The target was a KTSC domain protein from Clostridiaceae: MKMINISTGNIVSIGYDESRKVLRVKLKNSTYEYNRVPKNILRDFLNDLNKTKFYNSIIRHFYSVHKVR

The starting antibody Fv follows, numbered sequentially along each chain (H: heavy, L: light, with target residues unprefixed): VH: QVQLVQSGAEVKKPGASVKVSCRASGYTVTDSSISWVRQAPGQGLEWMGWIFPDDGGTDYSQKLQGRVTMTTDTSTNTVYMELRTLQSDDTAVYYCARGPDNTNPSSDPGGMGVWGQGTTVTVSS VL: DVVMTQSPLSLPVTLGQPASISCRSSQSLLNVLGYQMLNWFQQGPGQSPRRLIYKASDRSSGVPDRFSGSGSGTDFTLKISRVEAEDVGVYYCMQALQVPYTFGGGTKVEIK

Predicted complex (target, then binder):
């Protein structure tokens, strides 16, 4: 999974597996994977001017998650 | 049964700080966000901010930015809200409220269906 | 910040009759997932708020079906089909589209 540097707030980088529809979010001390994230939601996330707000209000509240490490 | 149990009432002088606790039971506190909402006497509800206990991420209302800090103690399944530099217009009942379940958000995507009992904070000289 | 405007501020009602509360937002509450991010709460005297409705029209578990929510965009309505004595209290709408979350000013429902 290729990771894109974001470096805003607690978010260090993000990656997306299109075939599994899994969004990986690397934070400063942990990494999480969000399930069933559509590609259009990823695009909206990457284009949002306030990525921290998008992450907290959309990704974390609407998609199931597991900790990778 | 999911519950949020808050610490007891506080009386403070202007300039002091208050730290209110919100203990989760019936679920693991890292499974959802926690919002804090306050209500001044005879007034409506005001959202103060939220914390995501799994990574400590926070957003605060602009009005309170710089005076409020929210933290988590996962060993006690508890979230804290600290408000500094208190003034008389900070007198209110302070509530915590549970956000959607991060492990199963489709079960209650709206969140804020579970509220603590409230903590009265009185700021008087 | 999204401004939420409720009307009426006070609503005296007759037992067994319908009641309606309006909530308007300064911008659309439709999110990128297609949900209308509008919640309704009831607060009885001396009590914590209780969520009645989320996503504009979804009833919370344990909330009687005499409560219904409707609306989209900027205009939302809470209806009580037949008011009962336990329905007294203050009703708040809240937008959950973006932080800071904001509440309407409240509607006090009383039995006349």
């Amino acid at each position: 999974m290729k990771m894109i540097n974001i470096s805003t707030g607690n978010i260090v980088s993000i990656g997306y597996d299109e075939s599994r529809k899994v969004l990986r979010v690397k934070l400063k001390n942990s990494t999480y994977e969000y399930n069933r994230v559509p590609k259009n939601i990823l695009r909206d996330f990457l284009n949002d001017l306030n990525k921290t707000k998008f992450y907290n209000s959309i990704i974390r509240h609407f998609y199931s998650v597991h900790k990778v490490r | 049964q999911v519950q949020l149990v808050q610490s007891g009432a506080e009386v403070k002088k202007p300039g002091a700080s208050v730290k209110v606790s919100c203990r989760a039971s019936g679920y693991t506190v890292t499974d959802s966000s926690i919002s804090w909402v306050r209500q001044a006497p005879g007034q409506g509800l005001e959202w103060m901010g939220w914390i995501f206990p799994d990574d400590g991420g926070t957003d605060y209302s602009q009005k309170l930015q710089g005076r409020v800090t929210m933290t988590t103690d996962t060993s006690t399944n508890t979230v804290y809200m600290e408000l500094r530099t208190l003034q008389s217009d900070d007198t209110a009942v302070y509530y915590c409220a549970r956000g959607p379940d991060n492990t199963n958000p489709s079960s209650d995507p709206g969140g804020m269906g579970v509220w603590g009992q409230g903590t009265t904070v009185t700021v008087s000289s | 910040d999204v401004v939420m405007t409720q009307s009426p501020l006070s609503l005296p009602v007759t037992l067994g009759q319908p009641a309606s509360i309006s909530c308007r937002s300064s911008q659309s509450l439709l999110n990128v997932l297609g949900y209308q991010m509008l919640n309704w709460f009831q607060q009885g005297p001396g009590q914590s708020p209780r969520r009645l409705i989320y996503k504009a029209s979804d009833r919370s578990s344990g909330v009687p079906d005499r409560f219904s929510g409707s609306g989209s965009g900027t205009d939302f309505t809470l209806k009580i089909s037949r008011v009962e004595a336990e329905d007294v209290g203050v009703y708040y709408c809240m937008q959950a589209l973006q932080v800071p979350y904001t509440f309407g000013g409240g509607t006090k429902v009383e039995i006349k």

All structures and effects on binding here are a model's predictions, presumably reasonable but never measured.

The first variant carried H:T103K in CDR-H3, where the threonine had only grazed Ser64. The swap was predicted to impair binding. The model could not place this variant confidently on the target, so no contacts explained the result.

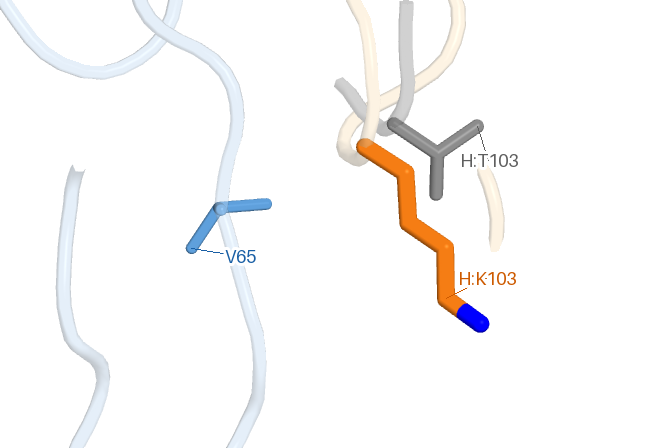
H:T103K near Val65, with the old side chain in gray, the new one in orange and the target in blue. Dashes in these pictures mark polar contacts in a single prediction; the text counts only contacts that most of the models share.

H:S33L and H:P109E came together. H:Ser33 in CDR-H1 had hydrogen-bonded to His61, and H:Pro109 in CDR-H3 had rested against Phe62. Compared with the baseline, still the starting design, predicted binding was inferior. No reliable arrangement emerged, and either the loss of a hydroxyl or a new charge beside an aromatic ring could have been responsible.

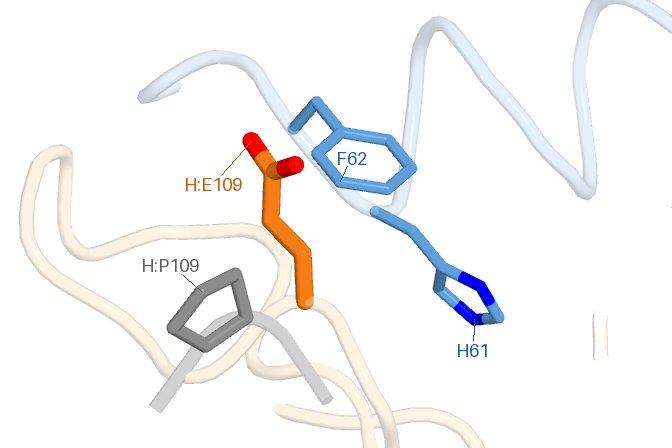
H:P109E beside His61 and Phe62, overlaid on the baseline's pose.

H:G57D added a side chain in CDR-H2, where the glycine had just reached Asn10. The complex was predicted to form about as readily as before, and the swap was not kept. H:Asp57 hydrogen-bonded to Asn56 while H:Asp59 lost its bond to that residue, so one interaction seemingly replaced another.

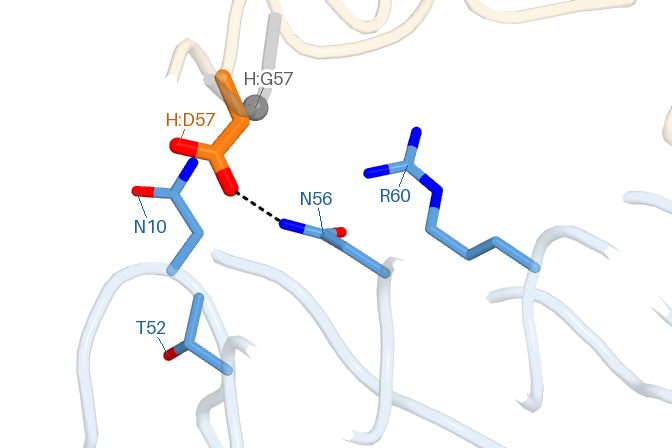
H:G57D with Asn10, Thr52, Asn56 and Arg60.

H:D54T and H:D59K replaced two CDR-H2 acids. H:Asp54 had lain against Tyr32 and formed a salt bridge with Arg60, while H:Asp59 had hydrogen-bonded to Asn56. The computed effect on binding was detrimental. The binding geometry was uncertain, but a less negative loop plausibly suited Arg60 less well.

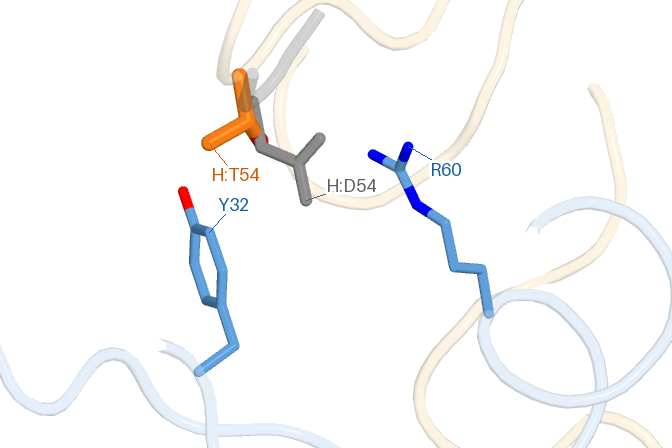
H:D54T beside Tyr32 and Arg60, overlaid on the baseline's pose.

H:N102L changed a CDR-H3 asparagine that had lightly brushed Arg60, Tyr63, Ser64 and Val65. It was predicted to improve binding, and this variant became the baseline. The leucine packed against His61, although H:Asp54 lost its contact with Tyr32. A nonpolar side chain may have been easier to bury here than an amide without a steady hydrogen-bond partner.

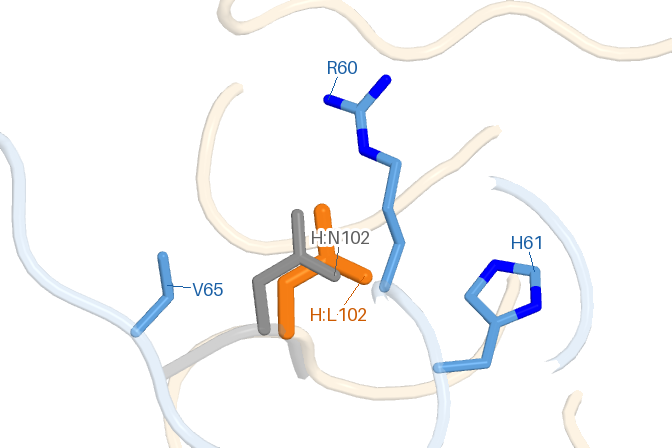
H:N102L with Arg60, His61 and Val65.

H:S33R and H:F52W altered the serine bonded to His61 and a CDR-H2 phenylalanine nestled against Asn56, Arg60 and His61. Set against the baseline, the variant was inferior in modelled binding. It had no dependable placement. Two larger side chains may have crowded His61, though their effects could not be separated.

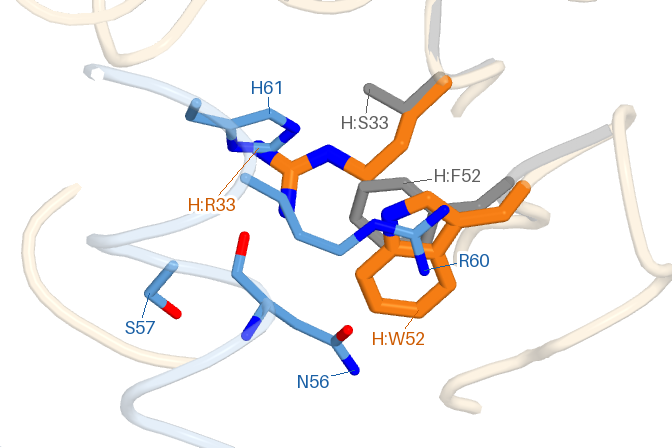
H:F52W and H:S33R near Asn56, Arg60 and His61, overlaid on the baseline's pose.

H:P105S replaced a CDR-H3 proline that had lain along His61, Phe62, Tyr63 and Ser64. With this swap, the complex was expected to form less readily. The serine still touched Phe62 and hydrogen-bonded to the Tyr63 backbone. That bond apparently did not make up for proline's broader packing or its stiffening of the loop.

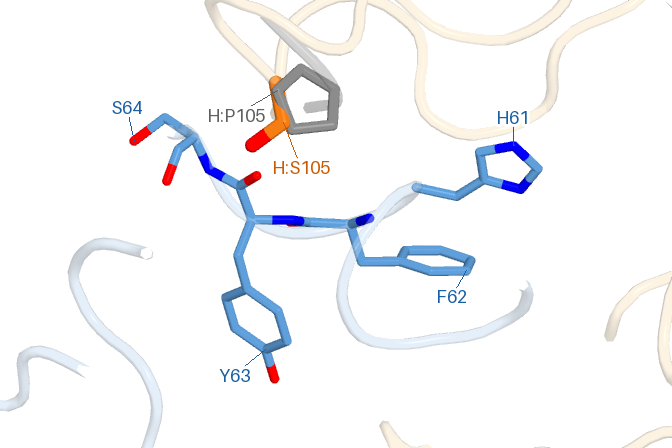
H:P105S with His61, Phe62, Tyr63 and Ser64.

H:F52D put an acid in place of the ring that had contacted Asn56, Arg60 and His61. Its predicted effect on binding was strongly detrimental. The model settled on no convincing complex. Any attraction to Arg60 was presumably outweighed by the loss of a broad aromatic surface.

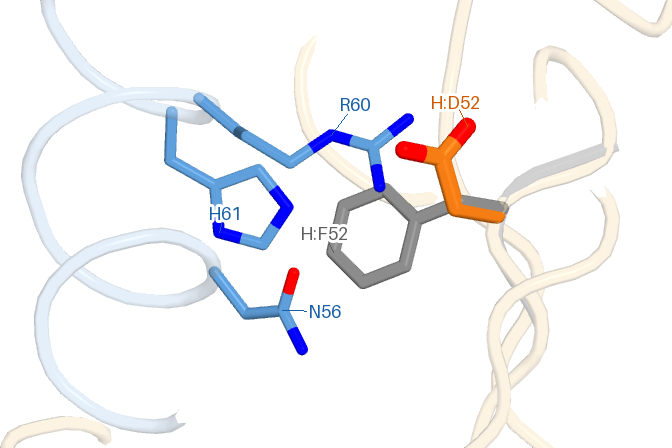
H:F52D near Asn56, Arg60 and His61, overlaid on the baseline's pose.

H:F52L and L:Y35N exchanged that same phenylalanine and a CDR-L1 tyrosine that had leaned on Phe62. Together they were expected to impair binding severely. The new contacts could not be trusted, but smaller side chains may have left gaps at His61, Phe62 or both.

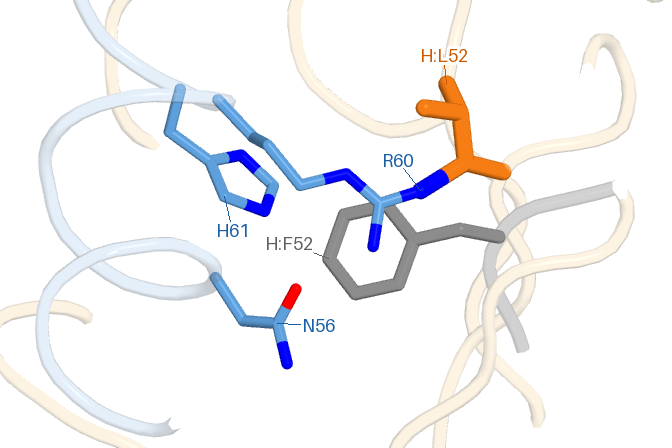
H:F52L with Asn56, Arg60 and His61.

H:D55E was paired with L:Y101D. H:Asp55 in CDR-H2 had touched Leu27 and formed a salt bridge with Arg60, while L:Tyr101 in CDR-L3 had skimmed His61. Relative to the baseline, predicted binding was far inferior. No well-defined complex was obtained. The longer acid may have fitted poorly, or trading a ring for a charge near His61 may have been costly.

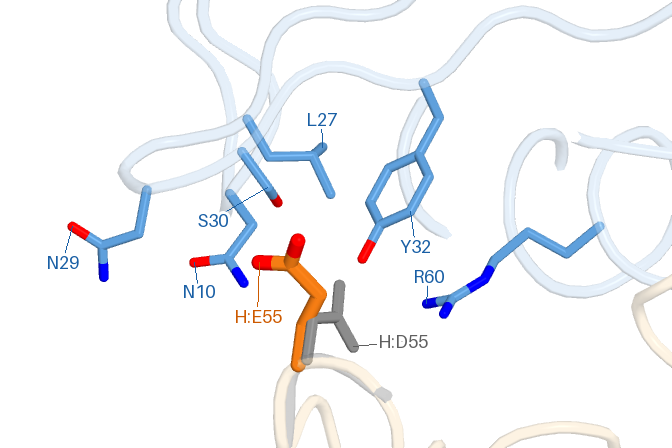
H:D55E near Asn10, Leu27, Tyr32 and Arg60, overlaid on the baseline's pose.

H:D55I was paired with H:G57D. The aspartate had contacted Leu27 and Arg60, and the glycine had no consistent partner in this baseline. The complex was predicted to form more readily, and both swaps were carried forward. The backbone of H:Ile55 hydrogen-bonded to Asn10, and H:Asp57 bonded to both Asn10 and Asn56. H:Leu102 gained packing against Arg60, as did L:Leu33 against Tyr63. Meanwhile, H:Ser33 lost its bond to His61, and H:Trp50 and H:Asp59 lost their contacts with Asn56. Since H:G57D alone had seemed neutral earlier, the gain may have come from the isoleucine or from the pair shifting an acid along the loop toward two target amides.

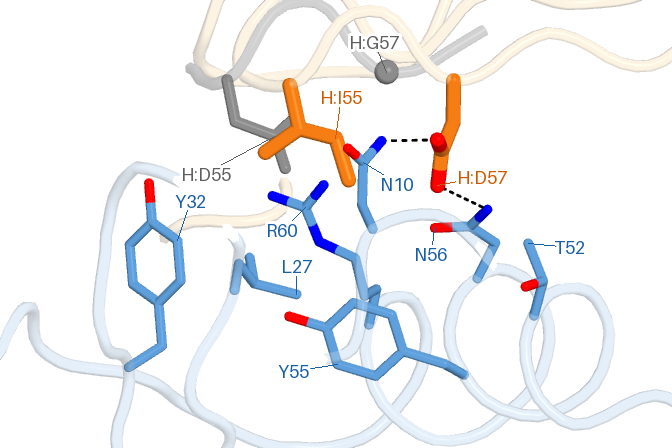
H:D55I and H:G57D with Asn10, Leu27, Asn56 and Arg60.

H:S33D changed a serine that by now made only glancing contact with His61. The computed effect on binding was favorable, and the swap joined the baseline. H:Asp33 restored the hydrogen bond to His61, probably because its carboxylate reached a little farther and made a good acceptor for the histidine ring.

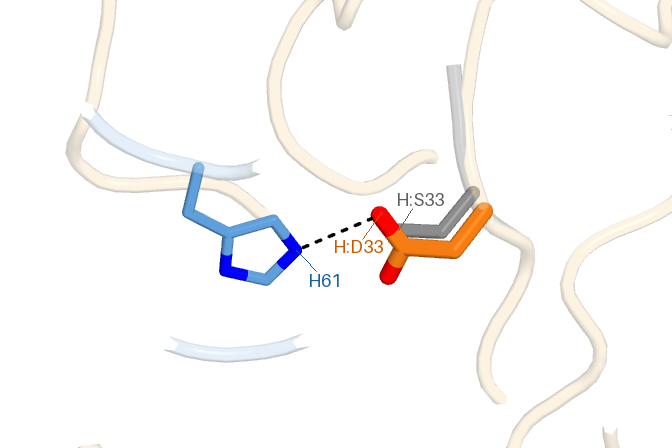
H:S33D beside His61.

H:D33F replaced that hydrogen-bonding aspartate with an aromatic ring. It was predicted to weaken binding greatly. The antibody's position on the target became uncertain. Phenylalanine could not make the same bond to His61 and was likely too bulky for the space.

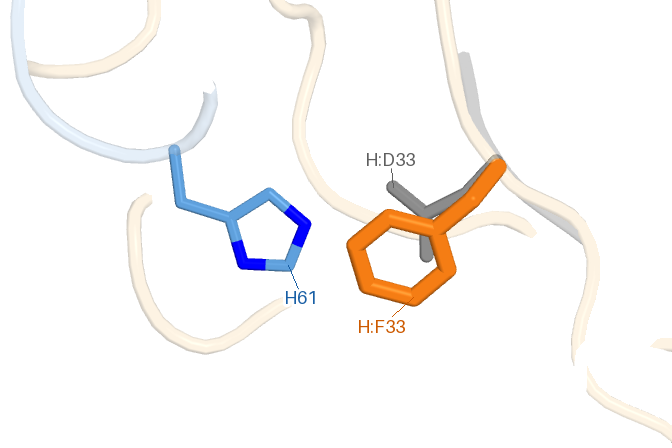
H:D33F beside His61, overlaid on the baseline's pose.

H:D54G removed the side chain that had formed a salt bridge with Arg60. Against the baseline, the variant's modelled binding was far inferior. No credible binding mode was found. With H:Asp55 already gone, the swap presumably left Arg60 without a charge partner, and glycine may also have loosened the loop.

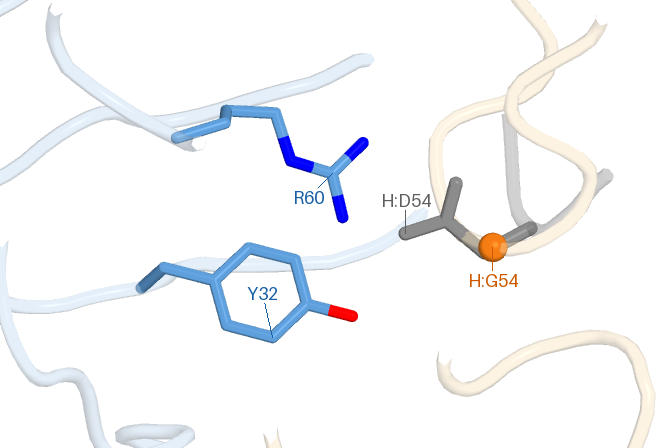
H:D54G near Tyr32 and Arg60, overlaid on the baseline's pose.

H:F52Y added a hydroxyl to the ring that had sat against Asn56, Arg60 and His61. The complex was expected to form much less readily. The tyrosine kept Asn56 and Arg60 but no longer packed against His61. H:Asp57 lost its bonds to Asn10 and Asn56, and H:Trp50 came away from Ser57, although H:Asp33 gained a salt bridge with Arg60. The site seemed too tight to take the hydroxyl without disturbing its neighbors.

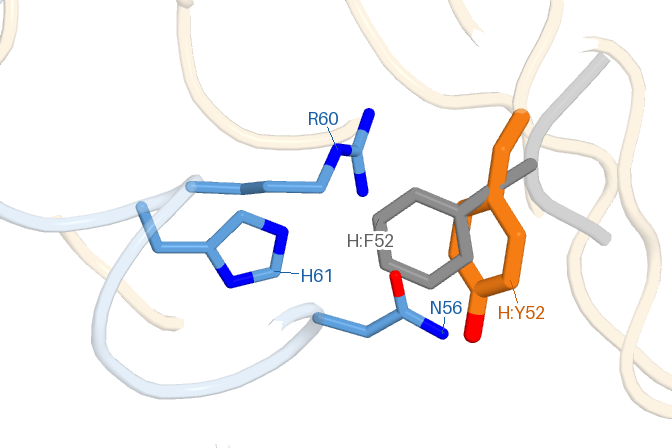
H:F52Y with Asn56, Arg60 and His61.

L:L33I reshaped a CDR-L1 side chain that had touched Ile41, Phe62 and Tyr63. The predicted effect on binding was roughly neutral, and the baseline kept its leucine. Isoleucine retained Phe62 and Tyr63 while trading Ile41 for Ile58, suggesting that this hydrophobic patch accepted either branching pattern.

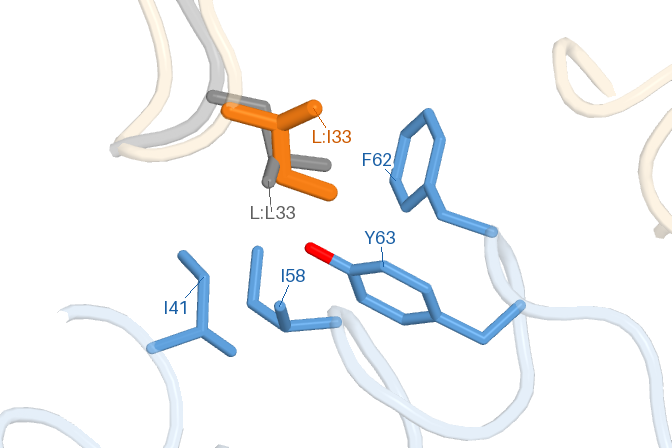
L:L33I with Ile41, Ile58, Phe62 and Tyr63.

H:D33E lengthened the acid that had hydrogen-bonded to His61. The swap was expected to impair binding. Glutamate kept the bond, but H:Phe52 lost its packing against His61 and H:Trp50 its packing against Ser57. The extra methylene may have nudged the two surfaces apart.

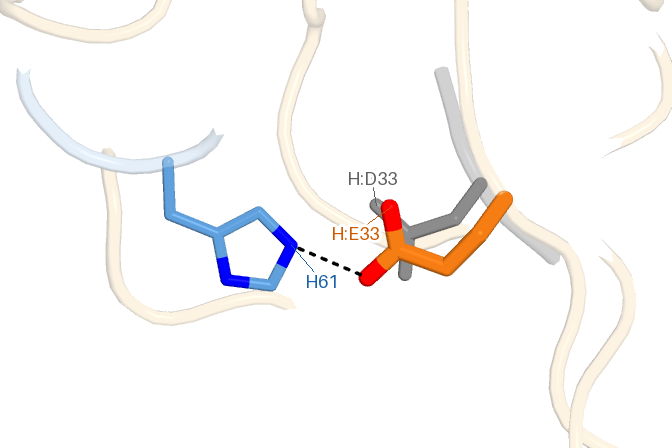
H:D33E beside His61.

H:P105W put tryptophan where proline had fitted against His61, Phe62 and Tyr63. Compared with the baseline, predicted binding was far inferior. The variant could not be positioned with confidence. As both a small and a large replacement had fared worse, proline's compact shape and constrained backbone probably mattered.

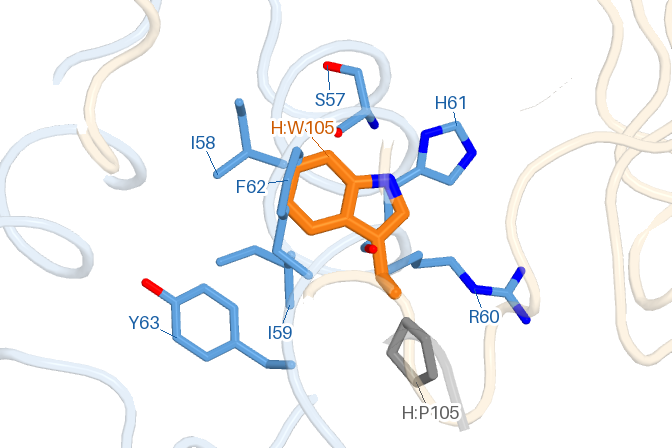
H:P105W near His61, Phe62 and Tyr63, overlaid on the baseline's pose.

The best design overall combined H:S33D, H:D55I, H:G57D and H:N102L. It had a confidently modelled interface and was predicted to bind far better than the starting antibody.

Its sequence was: VH: QVQLVQSGAEVKKPGASVKVSCRASGYTVTDSDISWVRQAPGQGLEWMGWIFPDIGDTDYSQKLQGRVTMTTDTSTNTVYMELRTLQSDDTAVYYCARGPDLTNPSSDPGGMGVWGQGTTVTVSS VL: DVVMTQSPLSLPVTLGQPASISCRSSQSLLNVLGYQMLNWFQQGPGQSPRRLIYKASDRSSGVPDRFSGSGSGTDFTLKISRVEAEDVGVYYCMQALQVPYTFGGGTKVEIK

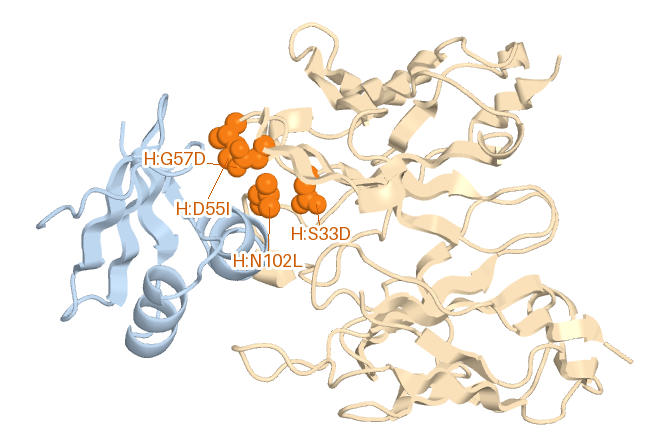
The whole final complex, with the target in pale blue, the binder in pale orange and the changed side chains as orange spheres.

The predictions favored a binder that fitted closely around Arg60, His61 and Phe62. At His61, they preferred a short hydrogen-bond acceptor, H:Asp33, and the plain aromatic ring of H:Phe52, with further packing from H:Trp50, H:Pro100 and the rigid H:Pro105. At Arg60, they favored the negative charge of H:Asp54 alongside the nonpolar H:Leu102. H:Ile55 and H:Asp57 were favored as a pair, supplying hydrogen bonds to Asn10 and Asn56.

Nonpolar and aromatic side chains covered the patch around Phe62, Ile41 and Ile58: H:Pro109, L:Val32, L:Tyr35, L:Met37 and L:Leu33, where isoleucine served about as well. H:Asp59 and L:Val99 also met Lys53, though their contributions were not isolated. The predictions argued against anything longer or bulkier than H:Asp33, against removing or hydroxylating the ring of H:Phe52, and against giving up H:Asp54 or H:Pro105. They gave no reward for a new polar contact that came at the expense of close packing around His61.